# Designing a minibinder against a putative biotin carboxyl carrier protein

A phenylalanine on a loop is the only aromatic residue at the site studied here, on a putative biotin carboxyl carrier protein from Corynebacterium. Around it lie short strands and loops that mix nonpolar and charged side chains.

The target sequence, possibly one domain of the protein: MNKEQSNMDGKVNRMDICAPFAGVVHYHVTPGQRVEPGETLAVVEAVKLEAPVVSPVAGTVGSLDRDDFSNVDGGDRIVAITD

The starting design, a helical minibinder of 75 residues: SLIEEVEEELEELVEKYPDKINPEIAHNIKMIKKALELIKDLMEKGEISKEEAEENLKQIRKFMKVIEKMLEELQ

In silico complex, binder last:
């Protein structure tokens, strides 16, 4: 069995978006939603730090990997964008 | 400073895998750079403590480890 998704014959079919630091994630999108580059997917709120997490590409919101308003650590996957 | 140390670590990570920086990884690196800039600005304004900045830098290092793992899988 070949892991074709990790190799992506010339295109990325899935892009995982991660939290930049620890905080509480609040999603601004839902699975199946179309997004454009720069569109806010979520906000990660730490103490006195707040970062919007934006999509770098056009695509469709796949899974939301965390519960809304849950705690995340830096590097945790929070949302995927698919073609 | 701790921020400069993390910036150097990020640069070393990028240099270790120069041909493996795909758009996903480039985006994650950009997010780290923005987060470091924000932490630096907040410290200079006195809006976060040194301890709060250190905790956020630990989280950024965790994210850098995730990125390193992604880069290793591309080799």
């Amino acid at each position: 069995m070949n892991k074709e998704q990790s190799n992506m014959d010339g295109k990325v079919n899935r892009m995982d978006i991660c939290a930049p630091f620890a905080g509480v994630v609040h999603y601004h999108v839902t699975p199946g939603q179309r997004v454009e580059p720069g569109e806010t997917l979520a906000v990660v709120e730490a103490v006195k730090l707040e970062a919007p997490v934006v999509s770098p590409v056009a695509g469709t919101v796949g899974s939301l990997d965390r519960d809304d308003f849950s705690n995340v650590d830096g590097g945790d996957r929070i949302v995927a964008i698919t073609d | 400073s701790l921020i400069e140390e993390v910036e150097e670590e990020l640069e070393e990570l990028v240099e270790k895998y120069p041909d493996k920086i795909n758009p996903e990884i480039a985006h994650n690196i950009k997010m780290i750079k923005k987060a470091l800039e924000l932490i630096k600005d907040l410290m200079e304004k006195g809006e976060i403590s040194k301890e709060e900045a250190e905790e956020n830098l630990k989280q950024i290092r965790k994210f850098m480890k995730v990125i390193e793992k992604m880069l290793e899988e591309l080799q």

All structures, and all verdicts on whether an edit helps or harms binding, come from computation rather than measurement.

The binder meets the target mainly through two helices. Helix 2 runs past the target's M15, P20, F21 and L49, while helix 3 faces the same F21 loop and the target's D73, G74 and G75. Each trial edits the best design so far, called the working design.

## Trial 1: F63Y

What happens when the binder's F63, on helix 3, gains a hydroxyl group?

Result: The design ranks worse, and F63 stays. The phenylalanine rests on the target's C18, A19, P20, G74 and G75, small residues that let a flat ring lie close to the backbone. With tyrosine, the binder cannot be placed reliably. The hydroxyl may lack room or a hydrogen-bond partner.

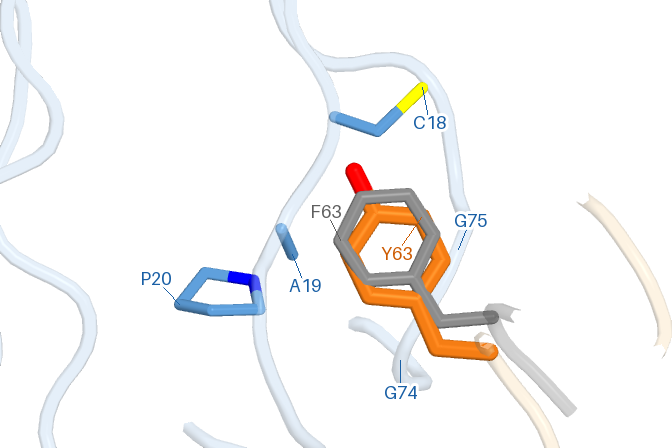
Binder edit F63Y, with the old side chain in gray, the new one in orange and the target's C18, A19, P20, G74 and G75 in blue. Only one of the repeated predictions is pictured each time, with dashes for its possible hydrogen bonds; the description keeps to bonds found in a majority of the models.

## Trial 2: M70K

How does a positive charge fare farther along helix 3?

Result: Predicted affinity increases greatly, and M70K enters the working design. Methionine only brushes the target's C18, and lysine only brushes its D16. Attraction to that acidic residue may help, but such faint contact does not fully explain so large a gain.

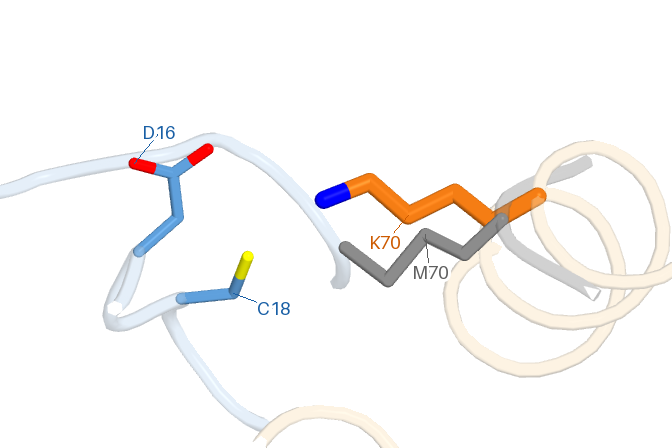
Binder edit M70K beside the target's D16 and C18.

## Trial 3: K62S

Can a small, neutral serine replace the lysine at position 62 of helix 3?

Result: The edit ranks far worse and is dropped. K62 lies against the target's D73 and forms a salt bridge with it, whereas serine just grazes G74. Elsewhere, the binder's I39 gains contact with the target's L49, and its E52 stops packing against the target's K48. The missing salt bridge is the likeliest cost.

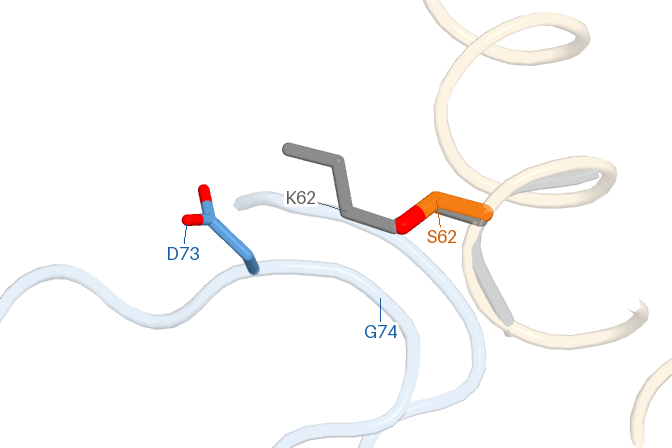
Binder edit K62S with the target's D73 and G74.

## Trial 4: E24D

What follows if the glutamate at position 24, on helix 2, is shortened but keeps its charge?

Result: This design is expected to be a much weaker binder, so E24 remains. Glutamate lies against the target's M15 and D16 and hydrogen-bonds to the D16 backbone, despite the nearby like charge. With aspartate, no dependable binding arrangement emerges. The shorter side chain may fail to reach that backbone.

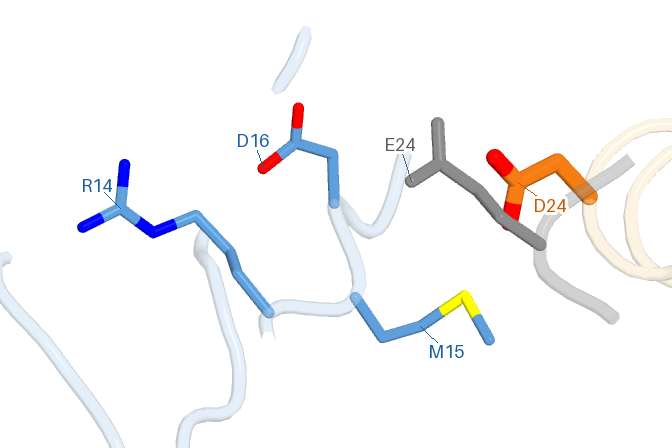
Binder edit E24D near the target's R14, M15 and D16.

## Trial 5: Q59H

How does histidine compare with glutamine at position 59 of helix 3?

Result: Histidine ranks far worse and is rejected. Q59 sits against the target's F21 and A22 and hydrogen-bonds to the backbone of G74. The histidine version leaves the binder's placement uncertain, perhaps because a rigid ring is too bulky between these loops.

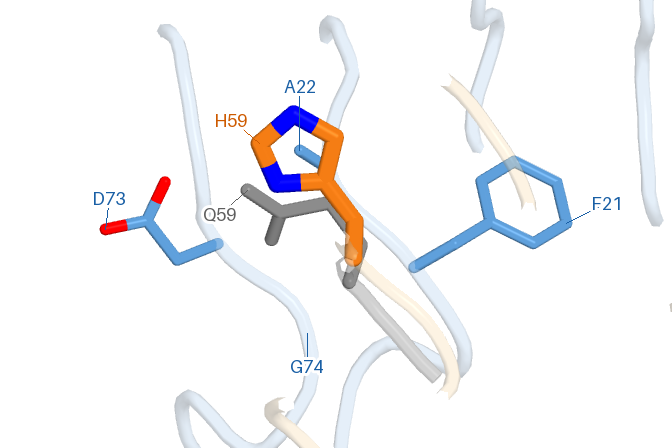
Binder edit Q59H with the target's F21, A22, D73 and G74.

## Trial 6: L38F

What does a larger hydrophobic side chain do at position 38 of helix 2?

Result: Predicted affinity decreases sharply, and leucine is retained. Both side chains touch the target's L49, but after the edit the binder's F63 loses contact with the target's A19. The added bulk may shift the binder and disturb the fit of helix 3.

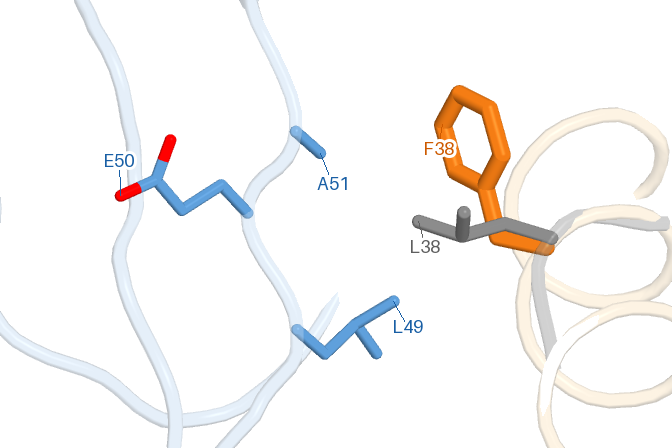
Binder edit L38F beside the target's L49, E50 and A51.

## Trial 7: Q59E

What if position 59 keeps its shape but becomes acidic?

Result: The design ranks far worse, so the edit is set aside. Glutamate preserves glutamine's contacts with the target's F21 and A22 and its hydrogen bond to G74. However, it puts a negative charge near the target's D73, and repulsion is the probable cause of the loss.

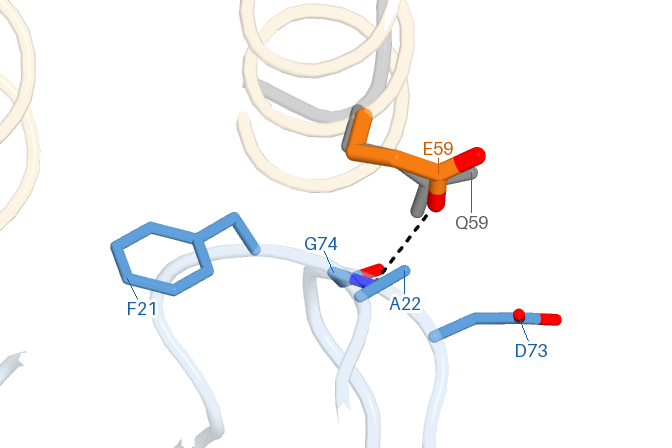
Binder edit Q59E with the target's F21, A22, D73 and G74.

## Trial 8: E24T

How does a neutral threonine fare at position 24?

Result: A much weaker binder is expected, and E24 stays. Threonine removes the like charge near the target's D16, yet the modelled complex becomes uncertain, as it does with aspartate. Both replacements are shorter than glutamate, which suggests that reaching the target's M15 and the D16 backbone matters more than relieving repulsion.

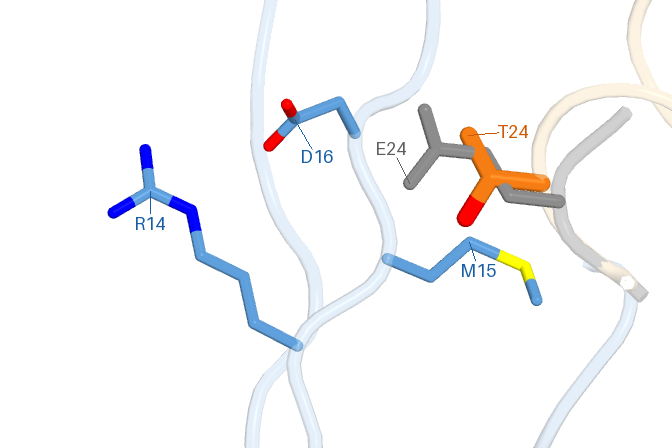
Binder edit E24T near the target's R14, M15 and D16.

## Trial 9: L42A

What comes of trimming L42, late in helix 2, to alanine?

Result: Predicted affinity is essentially unchanged, and the working design keeps L42. Leucine rests on the target's L49, which alanine hardly reaches. The binder's L38 also moves from L49 to the target's A51, while the binder's I48 picks up L49. Neighbouring side chains seem able to compensate here.

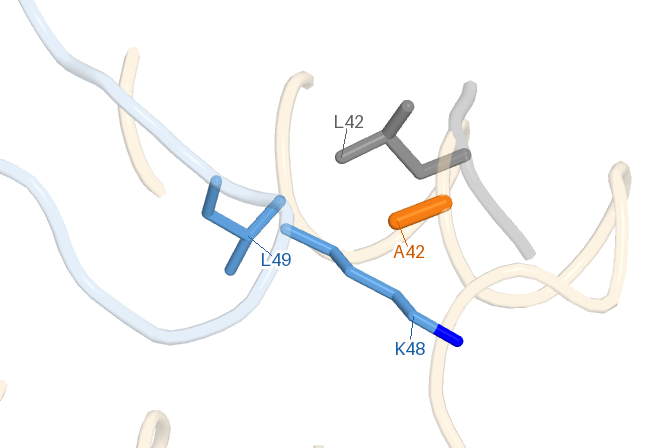
Binder edit L42A with the target's K48 and L49.

## Trial 10: Q59G

What happens if position 59 has no side chain at all?

Result: The design ranks better, and Q59G is carried forward. Glutamine's packing and its hydrogen bond to the target's G74 disappear, leaving glycine in light contact with P20, F21, A22 and G74. Glycine usually destabilizes helices, but here it may let helix 3 settle against the target's loops, with neither histidine's bulk nor glutamate's charge.

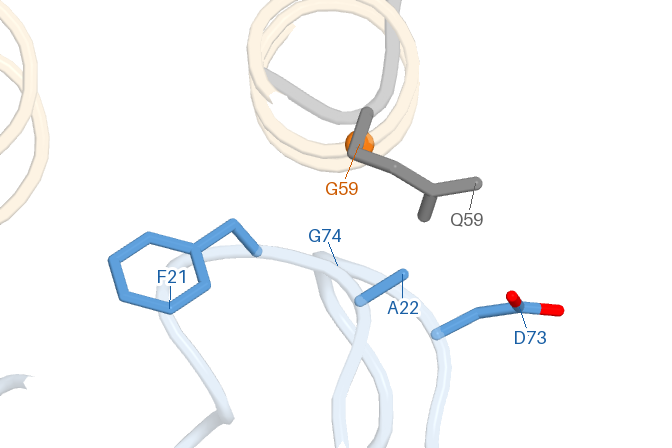
Binder edit Q59G with the target's F21, A22, D73 and G74.

## Trial 11: E52V

Can a hydrophobic valine stand in for E52, early in helix 3?

Result: Predicted affinity decreases steeply, so the edit is discarded. Glutamate touches the target's V47 and K48 and forms a salt bridge with the lysine. Valine keeps only the V47 contact. As with K62S, losing a charge pair probably accounts for the drop.

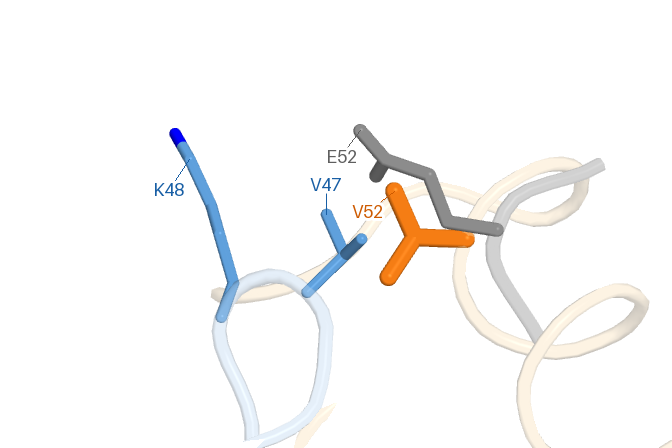
Binder edit E52V beside the target's V47 and K48.

## Trial 12: I60M

How does a flexible methionine compare with the branched isoleucine at position 60 of helix 3?

Result: Methionine ranks far worse, and I60 is kept. Either residue touches the target's F21, but with methionine the binder's K62 no longer packs against the target's D73. Isoleucine may help position the helix, though the contacts explain the size of the loss poorly.

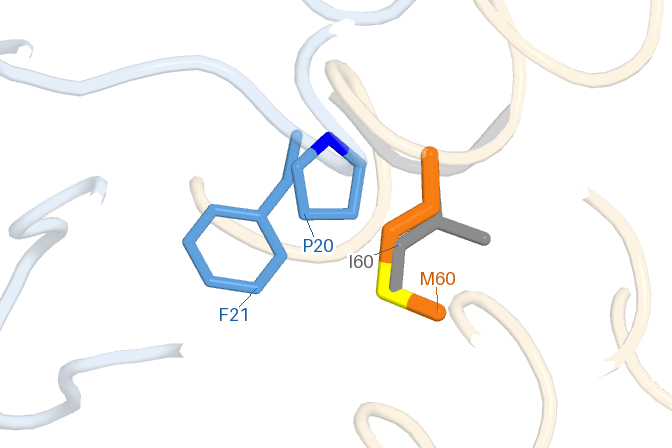
Binder edit I60M with the target's P20 and F21.

## Trial 13: F63M

What if position 63 stays hydrophobic but gives up its ring?

Result: The variant is expected to be a far weaker binder and is not kept. Phenylalanine spans the target's C18, A19, P20, G74 and G75, while methionine yields no trustworthy placement. A narrow, flexible chain probably cannot cover this surface as a flat ring does.

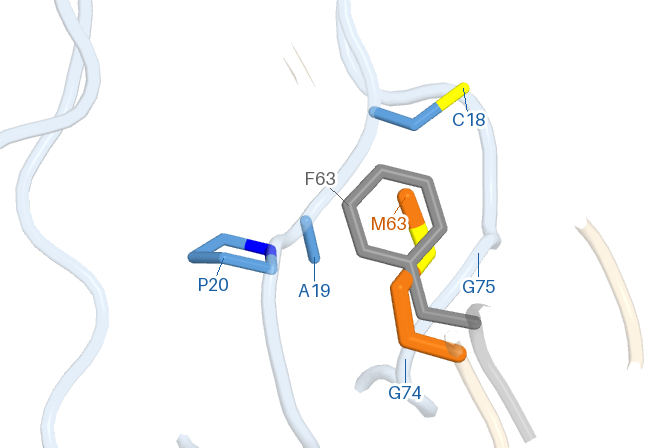
Binder edit F63M with the target's C18, A19, P20, G74 and G75.

## Trial 14: F63Y

How does tyrosine fare now that the working design carries M70K+Q59G?

Result: It ranks far worse, and F63 stays. Phenylalanine covers the same patch as in trial 1, and tyrosine again leaves the complex uncertain. Taken with F63M, this suggests that the patch favors a ring without a polar tip.

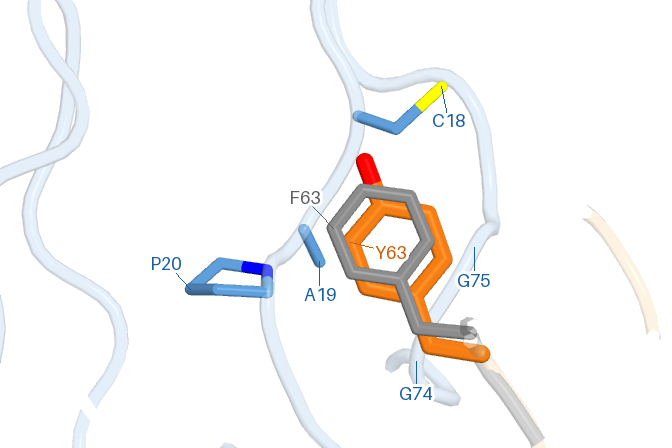
Binder edit F63Y in the updated working design, with the target's C18, A19, P20, G74 and G75.

## Trial 15: N28D

What does a negative charge do at position 28 of helix 2?

Result: Predicted affinity increases, and N28D joins the working design. Asparagine has no consistent contact with the target, and aspartate only skims its D16 and C18. These contacts do not explain the gain, particularly since D16 is also acidic.

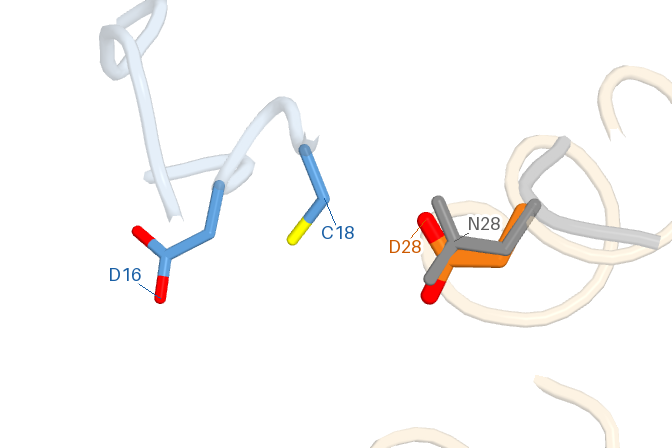
Binder edit N28D near the target's D16 and C18.

## Trial 16: N56L

What follows when the polar N56, on helix 3, becomes leucine?

Result: The design ranks about the same, so N56 remains. Asparagine touches the target's L49, and leucine reaches F21 as well. The binder's L42 and I48 also gain contacts, with the target's L49 and K48 respectively. More hydrophobic contact does not automatically improve predicted binding.

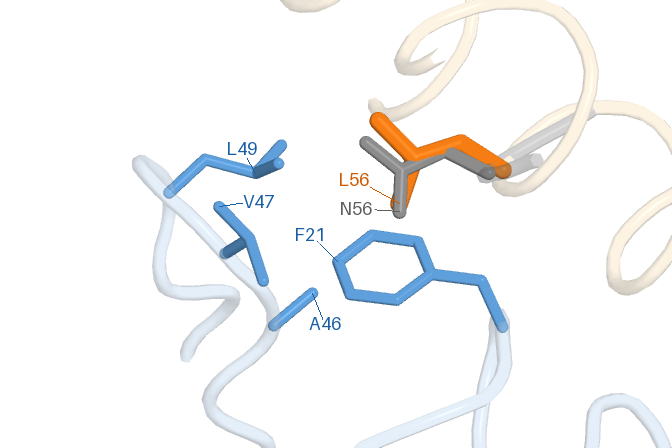
Binder edit N56L with the target's F21, A46, V47 and L49.

## The final design and what the target favors

The best design carries N28D+Q59G+M70K. It ranks far better than the start, and its interface is predicted with confidence.

Its sequence: SLIEEVEEELEELVEKYPDKINPEIAHDIKMIKKALELIKDLMEKGEISKEEAEENLKGIRKFMKVIEKKLEELQ

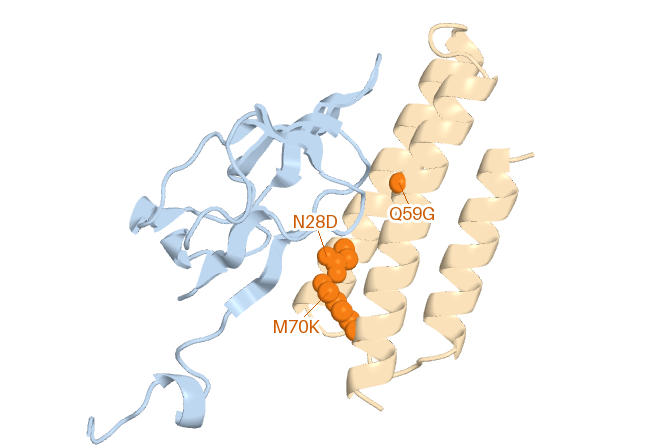
The final complex, with the target in pale blue, the binder in pale orange and the side chains that differ from the start as orange spheres.

The predictions favor phenylalanine at binder position 63, lying across the target's C18 to P20, G74 and G75. They also favor complementary charges, with the binder's K62 paired to the target's D73 and its E52 to the target's K48. At position 24, glutamate is preferred, probably for its reach to the target's D16 backbone.

Beside the target's F21, glycine does best among the residues tried at binder position 59, and isoleucine outranks methionine at 60. Lysine at 70 and aspartate at 28 are favored too, for less clear reasons. The binder's H27 hydrogen-bonds to the target's V54 backbone, and its A35 and V66 touch F21 and G75 respectively, but these positions are untested.

The binder's L38, I39 and N56 surround the target's L49, where trimming binder position 42 or making 56 hydrophobic changes little. The predictions argue against extra bulk at 38, a ring or negative charge at 59, shorter side chains at 24, tyrosine or methionine at 63, and the loss of either salt bridge.